# Side-chain swaps in a minibinder against a DUF7793 protein

The target was the DUF7793 domain-containing protein from *Sandaracinus amylolyticus*.

Target sequence: MSLEPDVTRWALLGSTSNAHFYEIEPRVIAIVPHERSIDDERTARESVELQHAHWRARGARGGAIVFMDRLVDQRPGARKVYTSVPDPALITCFALVGGTVFGRAAASVFLGLTRPSAPTRVFATYESALEWVRSVNG

Starting binder sequence: NKKKKIKELEKRIEKALERIEELAEELEEARKSPNPDPETIKEIKKKMEELHKLVWALVRKMRKVQDEQ

Structure prediction before any mutation:
Amino acid sequence: MSLEPDVTRWALLGSTSNAHFYEIEPRVIAIVPHERSIDDERTARESVELQHAHWRARGARGGAIVFMDRLVDQRPGARKVYTSVPDPALITCFALVGGTVFGRAAASVFLGLTRPSAPTRVFATYESALEWVRSVNG
Amino acid sequence: NKKKKIKELEKRIEKALERIEELAEELEEARKSPNPDPETIKEIKKKMEELHKLVWALVRKMRKVQDEQ
Repeated sequence: MSLEPDVTRWALLGSTSNAHFYEIEPRVIAIVPHERSIDDERTARESVELQHAHWRARGARGGAIVFMDRLVDQRPGARKVYTSVPDPALITCFALVGGTVFGRAAASVFLGLTRPSAPTRVFATYESALEWVRSVNG
Repeated sequence: NKKKKIKELEKRIEKALERIEELAEELEEARKSPNPDPETIKEIKKKMEELHKLVWALVRKMRKVQDEQ
């Protein structure tokens, strides 16, 4: 049973120092952290800025599906970024996917410690996350 | 066993997150006080930081337990 997303079907949009970013569909991106990645102020800023640049270039708003199973830490500076930097004109939501028990725990900890400015939910599966992001996008 | 250990860690994470939420409310109330006490605010922030580190340590421990043979 695969606990990681199959990214071979998605176009690579770019990378930050701790994650690869892919286009799932025109208004939905995937964020796939590197194995045992740590999120801090720098990586959080890189992530949000990459998302903003993507949506500006497309002239659209969209959501991100974040795969939480590889994340092992988040520093306080990252939380500040997610609470204040996401632009609601560009980012519709964050869907946090934890396919394993520790991935769901990581997602719950992330959400509980961060009050993101965009709508954010935790999901056990990629499919349920995608359905929700689509519904938020309208 | 492995499942029991993971369940215990989940409970500790949930309890820590509840405590962080309580401290966040206490912090907001302390900041809005007519006479804010800097030492009270500092202590709440310190406790929240300690719990933040703890919850991530627990997540890492869950992963280690899951990866054991």

All structures and outcomes described here were predicted by computation, and none was measured experimentally.

## Helix 1 at target V101

Following I6D, the complex showed weaker predicted binding than with the starting design, which served as the first template. Binder I6, on helix 1, had rested against target V101, whereas the mutant could not be placed on the target with confidence. A charged aspartate was probably a poor partner for the nonpolar valine, and I6 was retained.

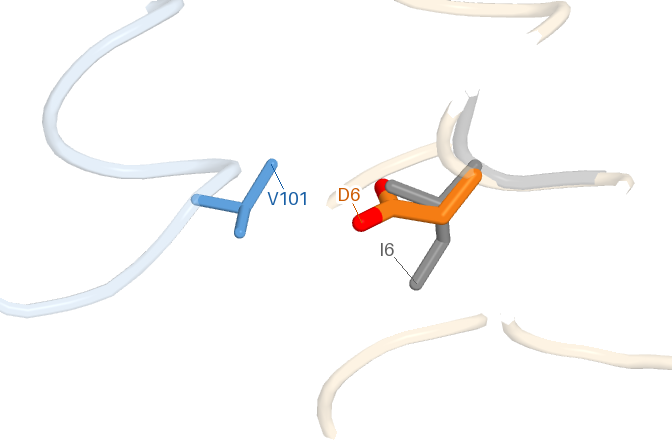
The I6D mutant laid onto the template's pose near target V101, with the old side chain in gray, the new one in orange and target residues in blue. In every panel, a dashed line is a polar contact in that particular model; only those that persist from model to model count as bonds in the text.

## The binding face of helix 2

When R60K was applied, the binder's hold on the target was expected to weaken. Binder R60 had lain against target V72, hydrogen-bonded to its backbone and formed a salt bridge with target D73. The mutant gave no reliable pose and was set aside. Since lysine preserved the charge, the reach and hydrogen-bonding geometry of arginine seemed to matter.

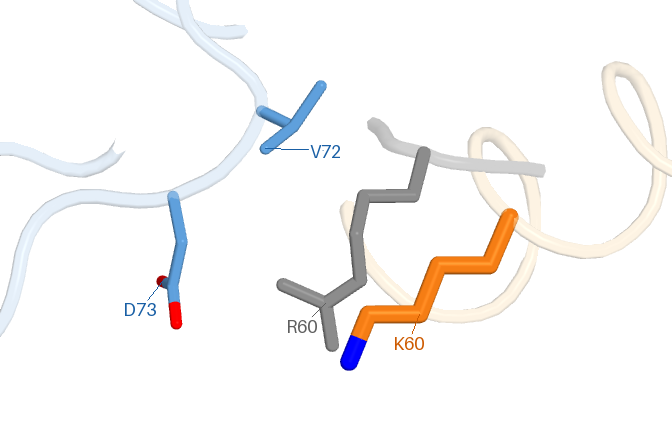
The R60K swap beside target V72 and D73.

The V55L mutant was dropped, as it was predicted to bind worse. Binder V55 had made a hydrophobic contact with target V109, but with leucine the binding arrangement became uncertain. Leucine is also nonpolar, so its greater length or different branching was the likelier problem.

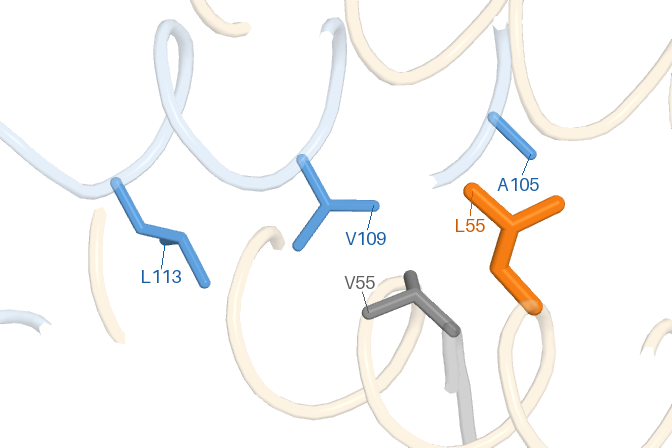
The V55L swap with target A105, V109 and L113.

Following V59F, modelled binding was impaired, and the template stayed as it was. Binder V59 had sat against A105 and A106 on a target helix. Alanines let a partner helix approach closely, which may have left too little room for a phenyl ring, although no trustworthy pose was available to confirm this.

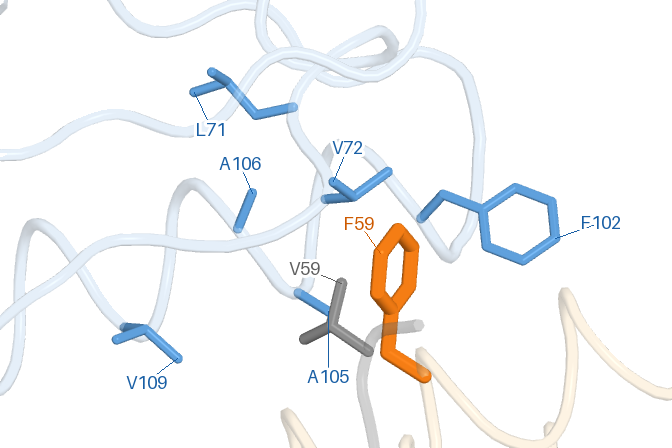
The V59F swap among target residues including F102, A105 and A106.

With R63I applied, binding was predicted to weaken, and the swap was discarded. Binder R63 had formed a salt bridge with target E35, hydrogen-bonded to the backbone of target D69 and leaned on target F102, despite the nearby positive charge of target R36. The mutant had no well-defined pose. Losing the polar interactions apparently cost more than any relief from repulsion returned.

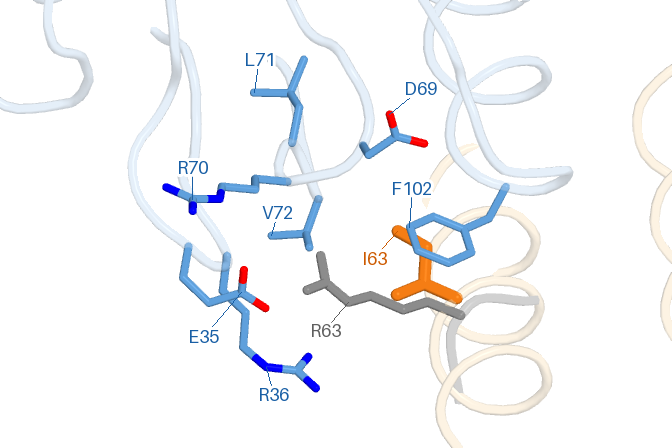
The R63I mutant laid onto the template's pose, with target residues including E35, R36, D69 and F102.

The Q66W mutant was predicted to bind better and was kept as the new template. Near the end of helix 2, binder Q66 had only grazed target F102, whereas tryptophan settled against both F102 and L3 of the target. Its broad indole ring probably covered nonpolar surface that glutamine had left exposed. The gain came even though binder E10 lost its contact with target V101.

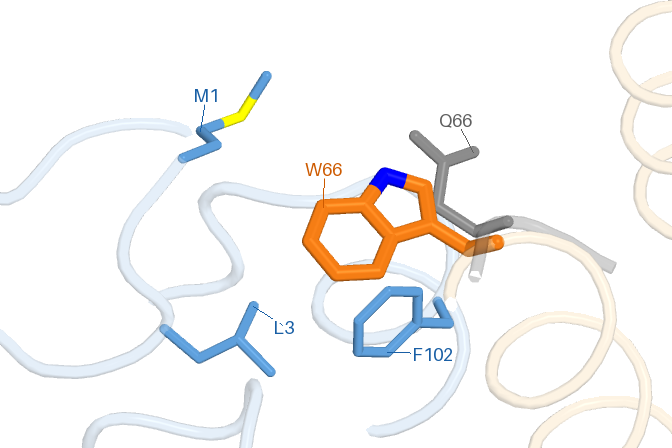
The Q66W swap with target M1, L3 and F102.

## Helix 2 against the target's loops and adjoining helix

Following R63Y, predicted binding fell below that of the Q66W template, and the swap was rejected. Tyrosine kept contact with target R36 and F102, reached target V72 and hydrogen-bonded to the backbone of target D69, but the salt bridge to target E35 disappeared. The binder also shifted: its L17 and V55 left target V109, and its I20 left target L113. Binder H52 and M48 picked up those two target residues, respectively, while binder R31 approached the like-charged target R115. The new contacts apparently did not repay these losses.

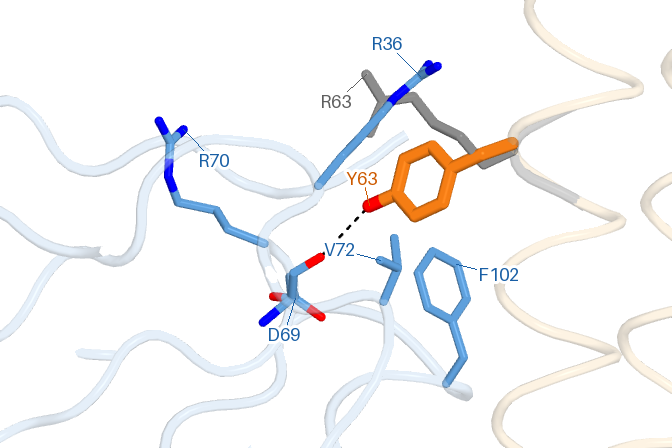
The R63Y swap, with the template laid onto the new pose near target R36, D69, V72 and F102.

When R63Q was applied, the association was expected to weaken greatly, so arginine stayed. No dependable pose replaced its contacts with target E35, R36 and F102. Glutamine can donate hydrogen bonds but is shorter and neutral, which suggested that polarity alone could not stand in for the salt bridge.

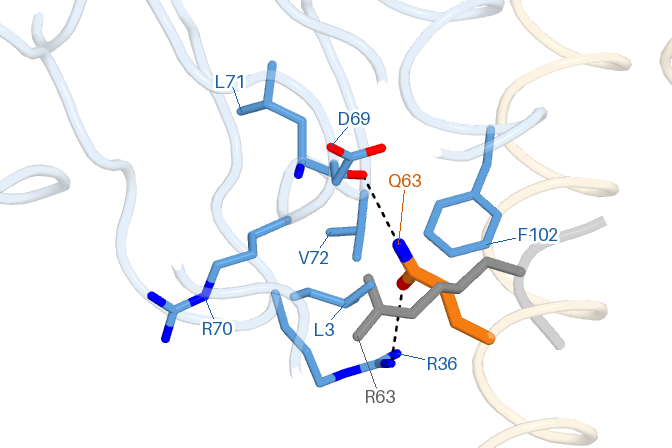
The R63Q swap among target residues including R36, D69 and F102.

The W56Q mutant was discarded, with far worse predicted binding. Binder W56 had spanned the target loop from L71 to Q74 and the helical target residues A106 and V109. With glutamine, the binder found no convincing placement, plausibly because a smaller, polar side chain could not fill the space between loop and helix.

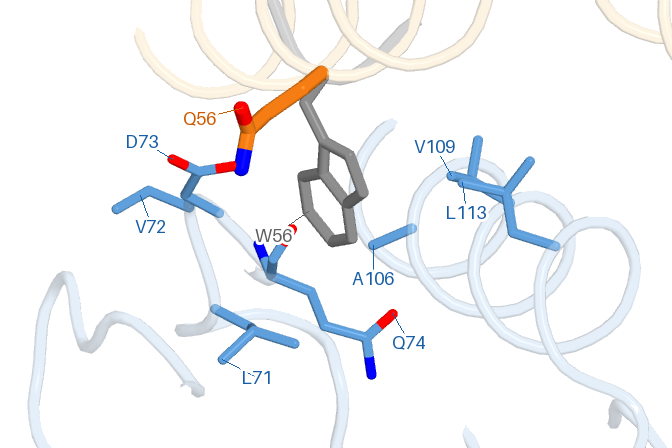
The W56Q mutant laid onto the template's pose, with target L71 to Q74, A106, V109 and L113.

Following R63F, computed binding was severely impaired, and the template was unchanged. Phenylalanine offered no charge to pair with target E35, and the pose became unreliable. It also lacked the hydrogen-bonding hydroxyl of tyrosine, which may explain why it fared worse than that otherwise similar ring.

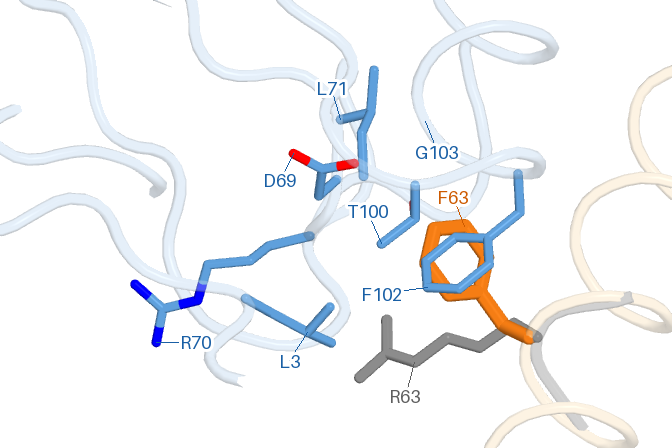
The R63F mutant laid onto the template's pose near target residues including L3, D69 and F102.

With R63N in place, binding was predicted to weaken sharply, and this swap too was left behind. The geometry of the mutant complex was uncertain. Neutral and shorter even than glutamine, asparagine presumably could neither replace the salt bridge to target E35 nor lie along target F102 as arginine had.

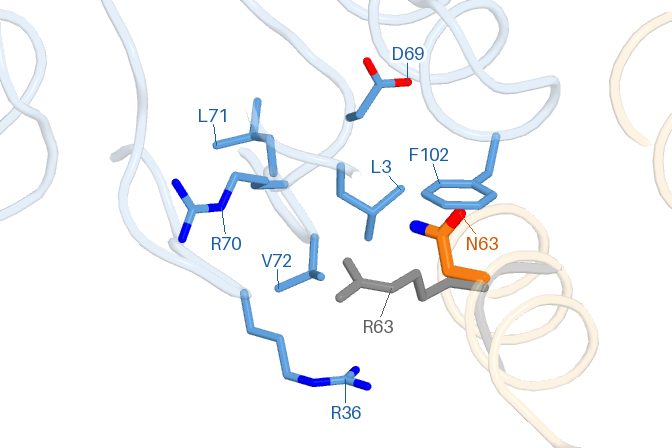
The R63N mutant laid onto the template's pose near target residues including R36, D69 and F102.

The V59I mutant was dropped for weaker predicted binding. Isoleucine preserved the contacts with target A105 and A106 and added one with target F102, but binder W56 lost touch with target V109. Together with V59F, this pointed to a tight site where even one extra carbon could disturb neighboring packing.

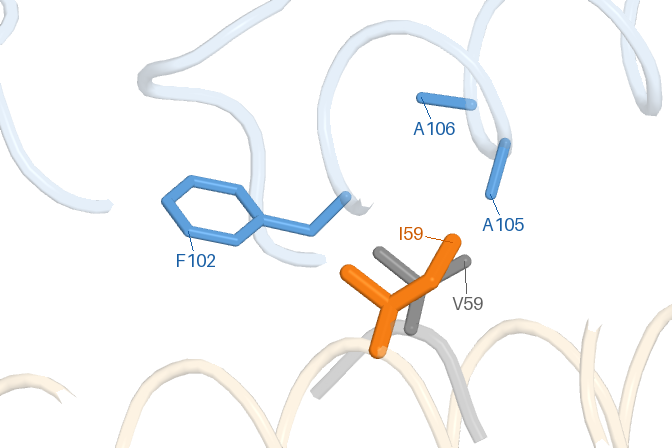
The V59I swap with target F102, A105 and A106.

## Helix 1 opposite target V109 and L113

Following I20N, the complex showed greatly improved predicted binding, and Q66W/I20N became the template. Asparagine at binder position 20 touched target L113, just as isoleucine had, but binder L17 and V55 now reached L113 as well. No new hydrogen bond to the target appeared. The smaller side chain may have let these hydrophobic neighbors close around the target leucine, although the contacts only partly explained so large a gain.

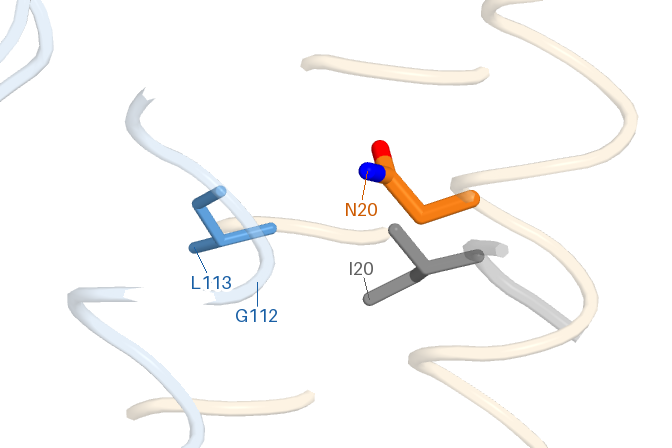
The I20N swap beside target G112 and L113.

When L17I was applied to this template, binding was expected to weaken markedly, and leucine was retained. Binder L17 had covered target V109, G112 and L113. Isoleucine touched target S108 and V109, giving up the latter two positions, and a hydrogen bond regained between binder R63 and the backbone of target D69 did not compensate. Because the two side chains are isomers, shape was the likely cause: branching nearer the backbone seemed to direct the bulk away from target L113.

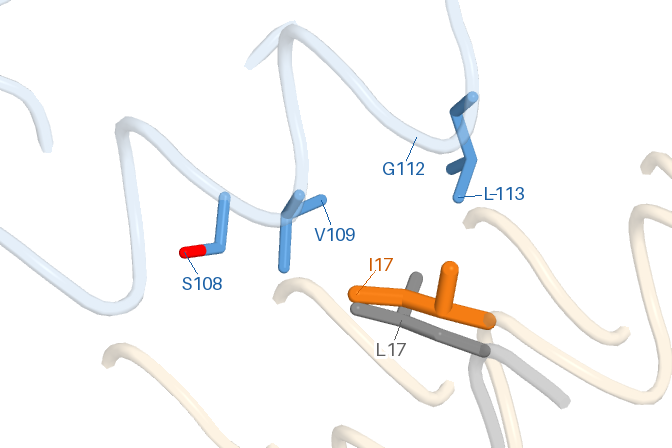
The L17I swap with target S108, V109, G112 and L113.

## Along helix 2, outside and inside the interface

The I41K mutant brought no appreciable gain or loss in predicted binding and was not carried forward. Neither isoleucine nor lysine at this binder position made lasting contact with the target, which probably explained why a new charge mattered so little.

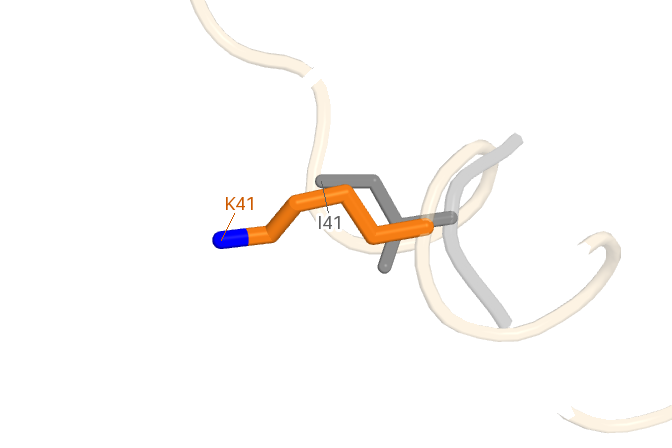
The I41K swap, with no target residue close enough to be drawn.

Following W56F, modelled binding deteriorated severely, and tryptophan stayed. The mutant could not be positioned reliably. Although aromatic, the single ring of phenylalanine was probably too small to reach from the target's L71 to Q74 loop across to its A106 and V109.

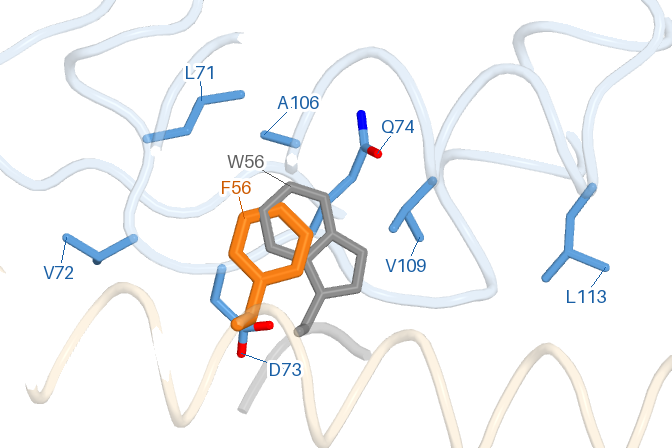
The W56F swap with target L71 to Q74, A106, V109 and L113.

When K46R was applied, binding was expected to persist essentially unchanged, so the template kept its lysine. The swap conserved a positive charge at a binder position where neither side chain consistently met the target.

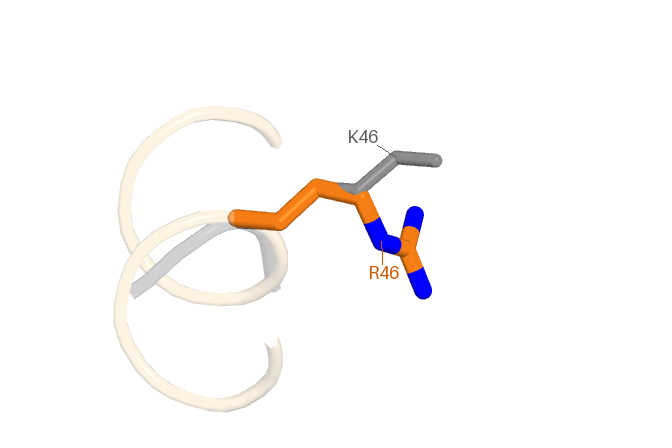
The K46R swap, with no target residue near enough to appear.

The W56M mutant was rejected, being predicted to bind far worse. The extensive packing of tryptophan against the target loop and helix again gave way to an uncertain pose. Flexible, hydrophobic methionine thus joined glutamine and phenylalanine in suggesting that the site required the size and shape of the whole indole.

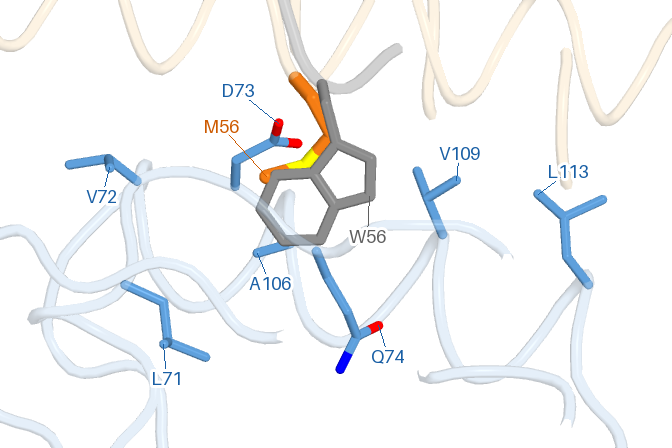
The W56M swap with target L71 to Q74, A106, V109 and L113.

Following R63D, predicted binding was impaired, and the swap was not adopted. Aspartate turned the repulsion from target R36 into a salt bridge and touched target V72, but gave up target E35 and F102. The pose shifted, bringing binder L9 onto target F102 and binder E10 onto target V101 and F102. Meanwhile, binder I6 left target V101, and binder L17 left target V109 and L113. A favorable local charge pair seemed to have come at the expense of more valuable contacts.

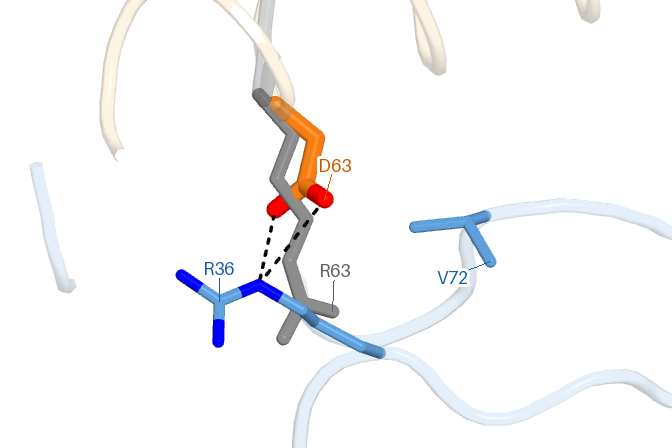
The R63D swap, with the template laid onto the new pose beside target R36 and V72.

## The interface as a whole

The best design was Q66W/I20N, which had a confidently modelled interface and was predicted to bind far better than the starting binder.

Its sequence was: NKKKKIKELEKRIEKALERNEELAEELEEARKSPNPDPETIKEIKKKMEELHKLVWALVRKMRKVWDEQ

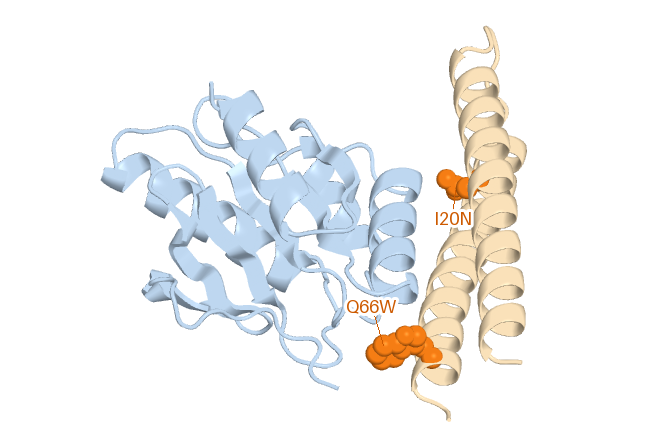
The whole final complex, with the target in pale blue, the binder in pale orange and the side chains changed by Q66W/I20N as orange spheres.

The predictions favored a helix 2 built around tryptophan at binder position 56, spanning the target's L71 to Q74 loop and the adjacent helix. Beside it, they preferred compact valines at binder positions 55 and 59, the first facing target V109 and L113 and the second target A105 and A106. Arginine was favored at binder position 60, for target V72 and D73, and at position 63, for target E35 and F102, despite the nearby target R36. Tryptophan at binder position 66 extended the packing, reaching target M1, V101 and F102 in the final complex. Binder H52, M62 and D67 also made contacts but were never varied.

On helix 1, the predictions favored nonpolar isoleucine at binder position 6 against target V101, and leucine at 17 with asparagine at 20 around target L113. They disfavored shrinking binder W56, enlarging either valine, replacing either arginine, altering the branching at position 17 or placing an acid at position 6. The swaps tried outside the interface, at binder positions 41 and 46, made little predicted difference.